Mutating a minibinder against a bacterial GNAT family acetyltransferase

The target was a bacterial GNAT family acetyltransferase.

Target sequence: MPNESTADIIKTVTNKESNLVIRPFTASDTDVVILIWGQCGLIKPWNNPHLDIVRKLSFQPDWFLVGELYGEVIATAMFGCDEHRGWLNYFAVTPKFQKLGYGSQLMAFGEMKLIEKGCPKLNLQIRADNSTAAIFYKTVGYTQDTVISLGKRLIKDEALDKPIDKTINKPINNAQQKN

Starting binder sequence: MTLEDALRVVKSLGGDYEPYFVEKDGRPETVFVVRRRDPRNPRYYYYYLLWYDERTRELERYSVRVR

Backbone model:
């Protein structure tokens, strides 16, 4: 075998570079993030996305990530680890930037954070009828577990399609606080 | 390329690296994480994520900027 220099070896490396910048979510991202979730079909009647953001900001908020291109948020992911398993929620790439490798880059970074934390496995769920997502996750190395996944709704969120008063989640000063 | 070749690429990026032994599609991979502060813009880090697949003997590199 001929001796190869480090420069020659580097030329054989597959390189997936982009101008994507990954950073934590900030409150100013709220509108664009919810827009992206809506475009990707992630907003459901039983989940209020504003409340899901509040919940995420109360637990591992630095793991709520956005991806930016040229100052525009184009991707989101909520990573987390509960000391036993990692979980991924609200993984989305805006439609016009899908299938261009940005999702894979965001996944690779989130997986690296979980690996560094010592998290041995990352779990996620996709809708049974979402074959596009299933293909993507298979491409980046996910397989279906041989388990049955069960859920129970414990708290019913306010429906997003109703008029939302921005004060609805604030204490009612004179009617409900009697001390 | 060999794992030794992959290590030469990892070391050429400068800074410290940490290897992690992981599994992808039931196959072993080694992931190298290299962090380096962007010298032109200190608010950013470059993360180099290098995935070596022992079966295919290929090294794939991702480079992301993180803030």
């Amino acid at each position: 075998m001929p001796n190869e220099s480090t420069a020659d070896i580097i030329k054989t490396v597959t390189n997936k570079e982009s101008n994507l910048v990954i950073r934590p979510f900030t409150a100013s991202d709220t509108d664009v993030v919810i827009l992206i979730w809506g475009q990707c079909g992630l907003i459901k009647p039983w989940n209020n996305p504003h409340l899901d953001i509040v919940r995420k900001l109360s637990f591992q908020p630095d793991w709520f990530l956005v991806g930016e291109l040229y100052g525009e948020v184009i991707a989101t992911a909520m990573f987390g680890c509960d000391e036993h398993r990692g979980w991924l929620n609200y993984f989305a790439v805006t439609p016009k930037f899908q299938k261009l490798g940005y999702g894979s880059q965001l996944m690779a970074f989130g997986e690296m954070k979980l690996i560094e934390k010592g998290c041995p496995k990352l779990n996620l769920q996709i809708r049974a009828d979402n074959s596009t997502a299933a293909i993507f996750y298979k491409t980046v190395g996910y397989t279906q577990d041989t388990v049955i996944s069960l859920g129970k709704r414990l708290i019913k969120d306010e429906a997003l399609d109703k008029p939302i008063d921005k004060t609805i989640n604030k204490p009612i000063n004179n009617a409900q606080q009697k001390n | 390329m060999t794992l030794e070749d992959a290590l030469r690429v990892v070391k050429s990026l400068g800074g410290d690296y940490e290897p992690y032994f992981v599994e992808k599609d039931g196959r072993p991979e080694t992931v190298f994480v290299v962090r380096r502060r962007d010298p032109r813009n200190p608010r950013y880090y470059y993360y180099y994520l290098l995935w070596y697949d022992e079966r295919t003997r290929e090294l794939e590199r991702y480079s992301v900027r993180v803030r």

All structures and binding outcomes described here came from computer prediction, and none was measured.

The first mutant combined M1→Y and Y44→R, and was predicted to bind much more weakly than the starting binder. Both were loop residues: M1 had rested against the target's I9, and Y44 against its V21. The mutant could not be placed reliably on the target. Putting a charge beside a hydrophobic valine may have been costly, but the mutations were not tested separately.

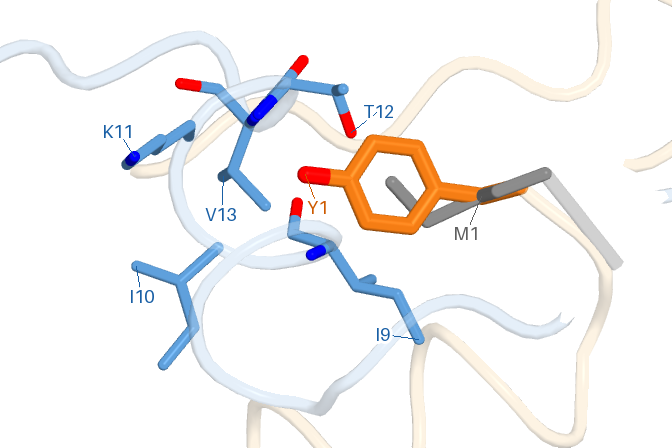
M1→Y near target residues I9 to V13, with the mutant overlaid on the earlier pose, the old side chain gray, the new one orange and the target blue. Each close-up shows one of several predicted models, with close polar atoms joined by dashes; the description keeps to bonds found in a majority of the models.

With V66→M alone, in the binder's fourth strand, computed binding went down. The valine had packed against F109 on a target helix, whereas the methionine mutant had no dependable pose. A compact, beta-branched residue that favors strands probably suited this spot better than a long, flexible one.

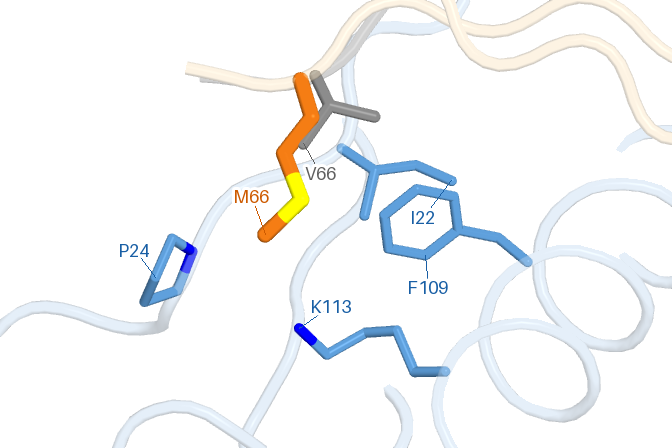
V66→M beside target residues I22, P24, F109 and K113.

K24→W and L49→I together were expected to hurt. K24, in the first strand, had touched the target's G141, and L49, in the third, had sat against its A108, F109 and M112. The mutant's placement was uncertain, so neither tryptophan's bulk nor isoleucine's different branching could be singled out. The starting binder remained the working design.

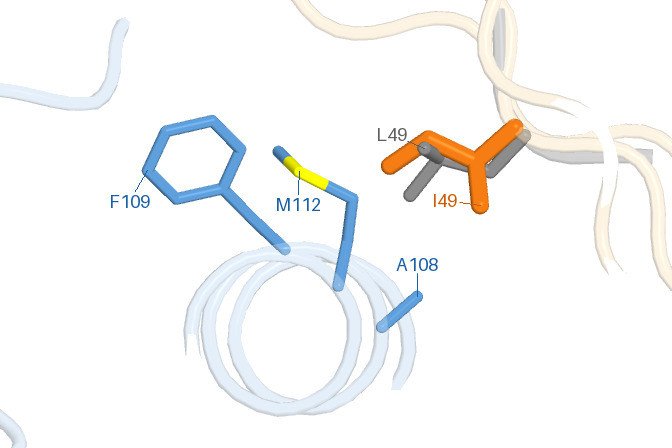
L49→I facing target residues A108, F109 and M112.

The mutant carrying F21→K and R61→K was predicted to bind more tightly. Position 21, in the first strand, had no stable target contact before or after. In the fourth strand, K61 preserved arginine's backbone hydrogen bonds to the target's T14 and K16 and its salt bridge to E17, and added a hydrogen bond to N15. The slimmer lysine may have fitted this polar edge better, although F21→K could have contributed indirectly. Both mutations entered the working design.

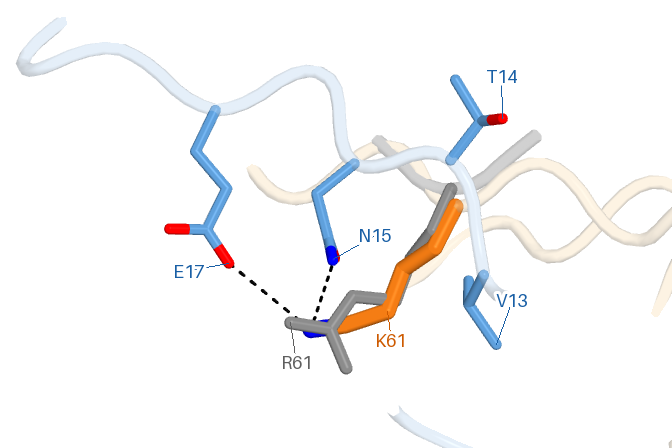
R61→K alongside target residues V13, T14, N15 and E17.

Computed binding rose with S63→T, also in the fourth strand. Serine had only grazed the target's K16, E17 and S18. Threonine paired its backbone with K16, packed against E17 and formed a backbone hydrogen bond to Q105, while the binder's neighboring Y62 settled against the target's S104 and Q105. Threonine's preference for strands plausibly steadied this segment, outweighing some contacts lost by the binder's R8 and Y20. The mutation was kept.

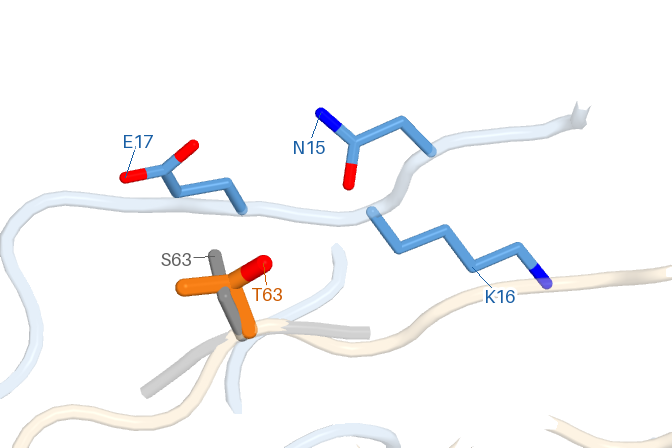
S63→T next to target residues N15, K16 and E17.

Pairing L59→F with E60→S sent computed binding sharply down. At the start of the fourth strand, L59 had packed on the target's V13 and hydrogen-bonded to the T14 backbone, while E60 had lain against T14 and K16, forming a salt bridge with the latter. Neither replacement held a lasting contact, and the binder's helix lost packing against the target's I9, I10 and V13. Serine cannot supply that charge pair, and the rigid phenyl ring may have fitted poorly.

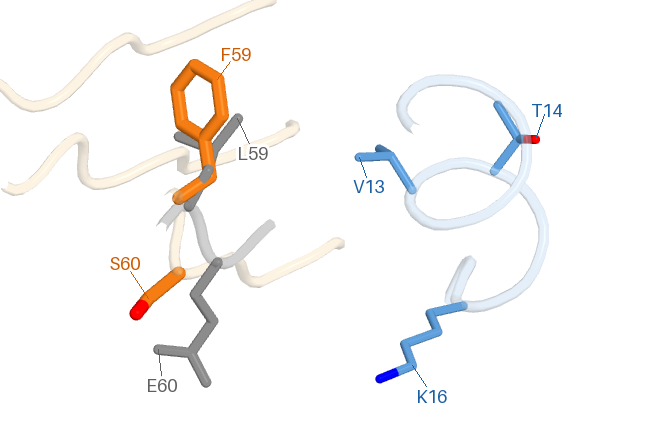
L59→F and E60→S near target residues V13, T14 and K16.

A mutant with T63→Y and V66→Y was predicted to bind more weakly. Y63 still contacted the target's E17 and Q105 but lost the backbone bond to K16. Y66 reached beyond the target's F109 to I22, R23 and P24, while the binder's Y44 came away from the target's V21. The wider contact brought no net benefit, perhaps because the large rings disturbed the strand's alignment.

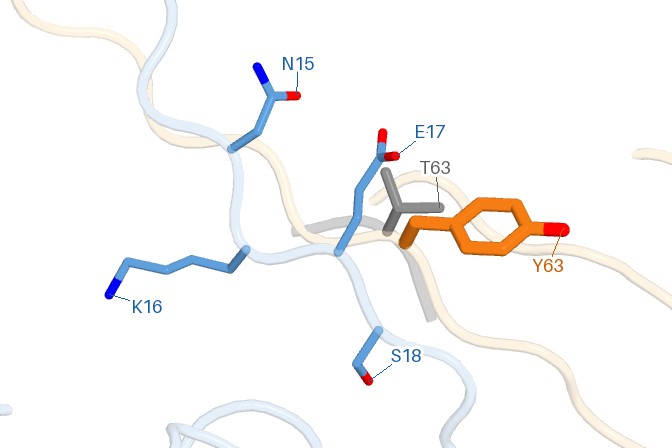
T63→Y beside target residues N15, K16, E17 and S18.

Y47→L, in the third strand, was expected to hurt. Tyrosine had covered both F109 and M112 on the target helix, but leucine reached only F109. Since this was the sole mutation, it suggested that the broad aromatic ring covered this hydrophobic patch better than a smaller aliphatic group.

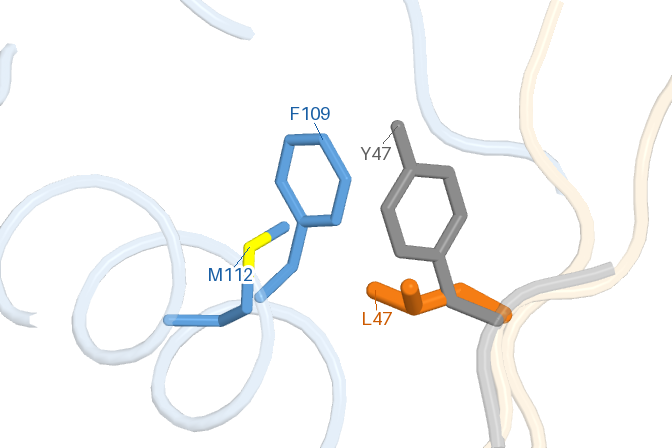
Y47→L facing target residues F109 and M112.

Computed binding also fell for Y20→F with R67→M. In the first strand, F20 packed against the target's I115 and E116 just as tyrosine had. At the binder's C-terminus, M67 kept the backbone bond to the target's I22 and the packing on R23. It removed a positive charge close to R23, but also gave up a salt bridge to the target's E68. That bridge may have mattered more than the repulsion, though the missing tyrosine hydroxyl could not be ruled out.

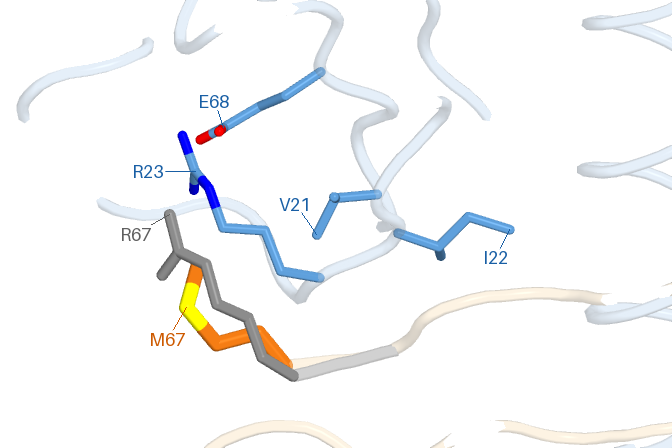
R67→M near target residues V21, I22, R23 and E68.

R65→K left computed binding essentially unchanged. Either residue at this fourth-strand position lay against the target's V21 and hydrogen-bonded to I22 through the backbone. Both offer a long aliphatic stem, which probably counted for more than the particular charged tip. The working design kept its arginine.

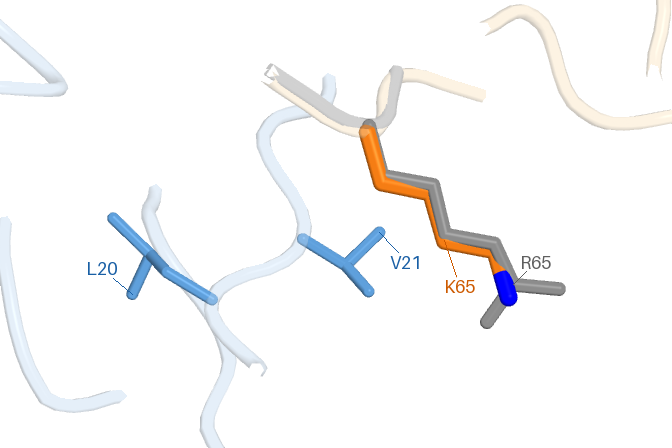
R65→K beside target residues L20 and V21.

With V31→L and N41→D, the binder was predicted to bind more tightly. V31, in the second strand, had made no consistent target contact, whereas the longer leucine reached M112 and I115 on the target helix. Position 41, in a loop, had no regular contact as either residue. Extra hydrophobic packing was the likeliest explanation, though it was not isolated, and some contacts elsewhere lapsed, including the backbone bond from the binder's L59 to the target's T14. Both mutations joined the working design.

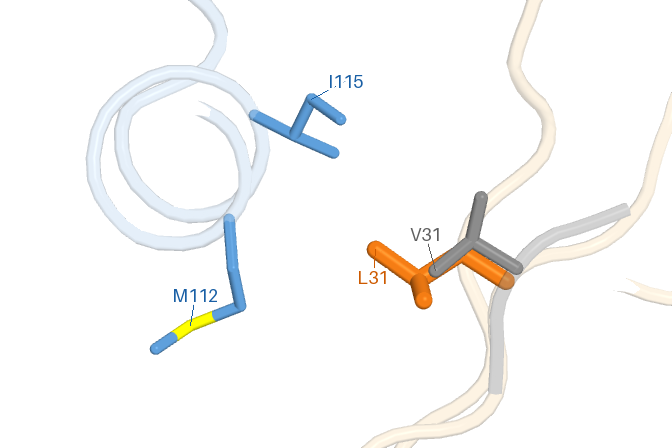
V31→L facing target residues M112 and I115.

L59→K plus R65→P was expected to hurt badly. L59 had packed on the target's V13, and R65 had packed on its V21 and paired with the I22 backbone; the mutant yielded no trustworthy pose. Proline lacks a backbone NH and tends to disrupt strand pairing, while lysine brought a charge to a hydrophobic contact. Either could have been responsible.

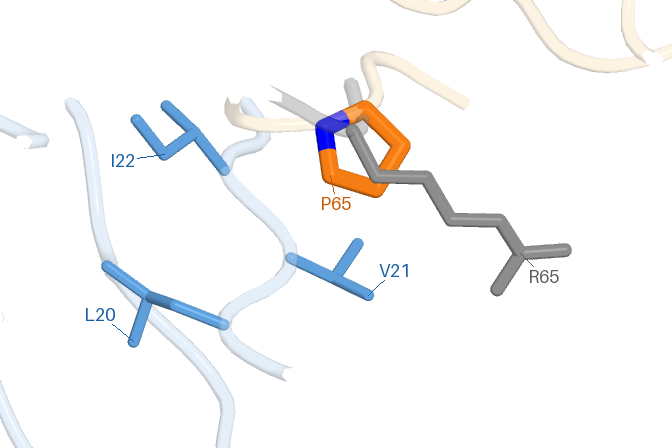
R65→P near target residues L20, V21 and I22, with the mutant overlaid on the earlier pose.

Introducing D5→E while reverting K61→R lowered computed binding. D5, in the binder's helix, had touched the target's I9, a contact glutamate did not maintain. R61 merely brushed the target, without lysine's backbone bonds to T14 and K16 or its packing on N15. This fitted a preference for lysine, but arginine had made those backbone bonds in the starting binder, so D5→E or the other accumulated changes may have played a part.

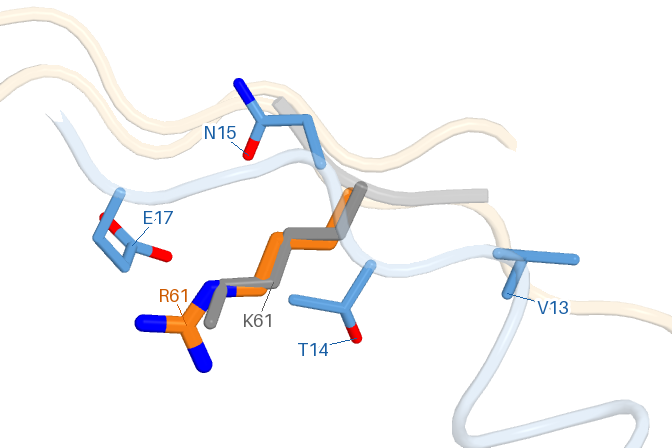
K61→R alongside target residues V13, T14, N15 and E17.

The L49→M and Y62→F mutant was predicted to bind about as tightly as the working design. M49 kept leucine's contacts with the target's A108 and M112 and also reached F109. F62, in the fourth strand, packed on the target's K16, S104, Q105 and A108 as tyrosine had, suggesting that the ring mattered more than the hydroxyl. Neither mutation was carried forward.

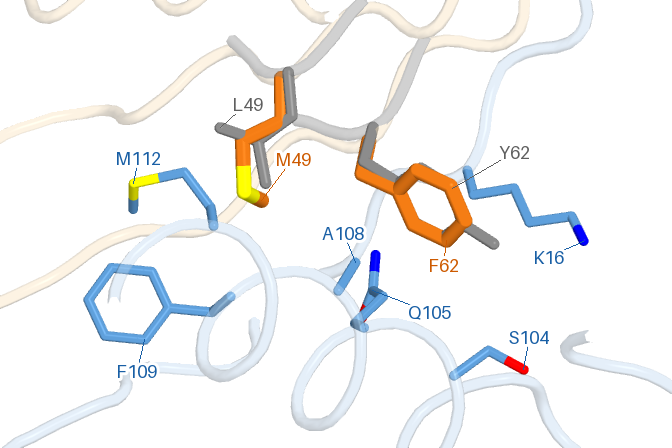
L49→M and Y62→F among target residues K16, S104, Q105, A108, F109 and M112.

Computed binding dropped steeply with V33→T and K61→V. T33, in the second strand, still touched the target's M112, though it brought a polar hydroxyl to that hydrophobic surface. V61 packed against the target's V13 instead of N15 and lost the backbone bonds to T14 and K16. The binder's M1, D5 and R8 also lost target contacts. Disrupted strand pairing seemed the likelier cause, although the two mutations were confounded.

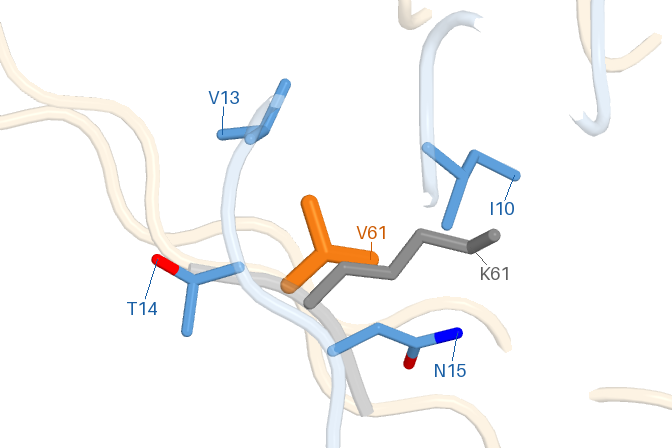
K61→V near target residues I10, V13, T14 and N15.

L31→F with L59→M made no appreciable difference to computed binding. F31 covered the target's M112 and I115 as leucine had. M59 stayed on the target's V13 and regained the T14 backbone bond, while the binder's W51 and V66 lost contact with the target's A108 and I22, respectively. Both sites apparently tolerated these hydrophobic substitutes, and the working design stayed as it was.

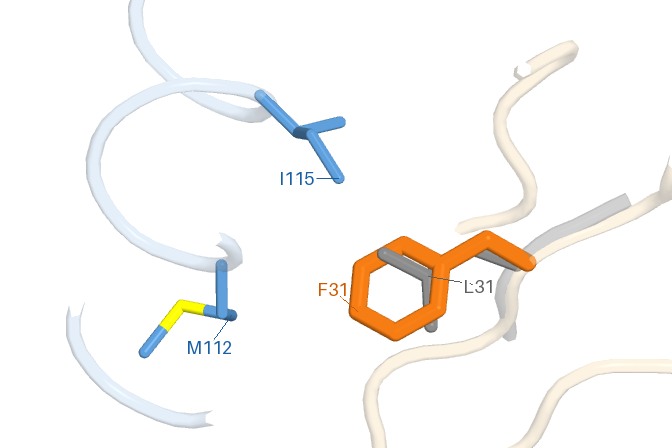
L31→F facing target residues M112 and I115.

The best design overall carried F21→K, V31→L, N41→D, R61→K and S63→T. It was predicted to bind much more tightly than the starting binder, and its interface was modelled with confidence.

Final binder sequence: MTLEDALRVVKSLGGDYEPYKVEKDGRPETLFVVRRRDPRDPRYYYYYLLWYDERTRELEKYTVRVR

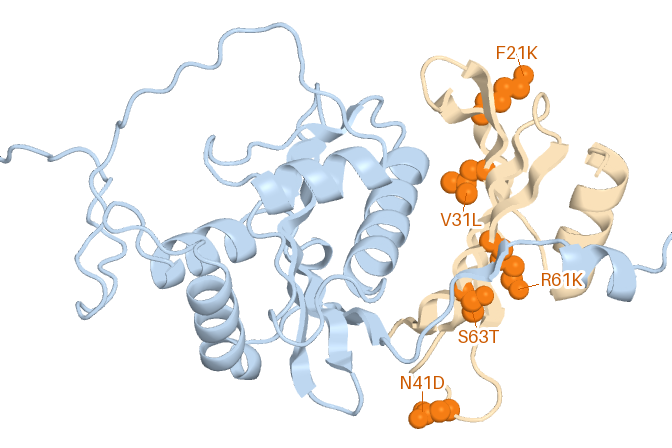
The final complex, with the target pale blue, the binder pale orange and the side chains that differ from the start as orange spheres.

The predictions favored a binder whose fourth strand paired with the target backbone at T14, K16 and I22. Along that strand, the preferred binder residues were leucine or methionine at 59, glutamate at 60 for the target's K16, lysine at 61, an aromatic ring at 62, threonine at 63, arginine or lysine at 65 and a compact valine at 66. The terminal R67 supplied a positive charge for the target's E68.

They also favored hydrophobic cover for the target's A108, F109, M112 and I115, provided by tyrosine at binder position 47, leucine or methionine at 49, valine at 33 and a leucine or phenylalanine long enough to reach from 31. The binder's Y20, V22 and W51 extended that cover, its helix lay against the target's I9, I10 and V13, and its Y44 rested on the target's V21.

The predictions argued against shrinking binder position 47, enlarging 66 or disturbing the strand pairing. Proline at 65, valine at 61, tyrosine at 63, charges at 44 or 59 and removal of the charges at 60 or 67 also looked best avoided, although each was seen only alongside another mutation.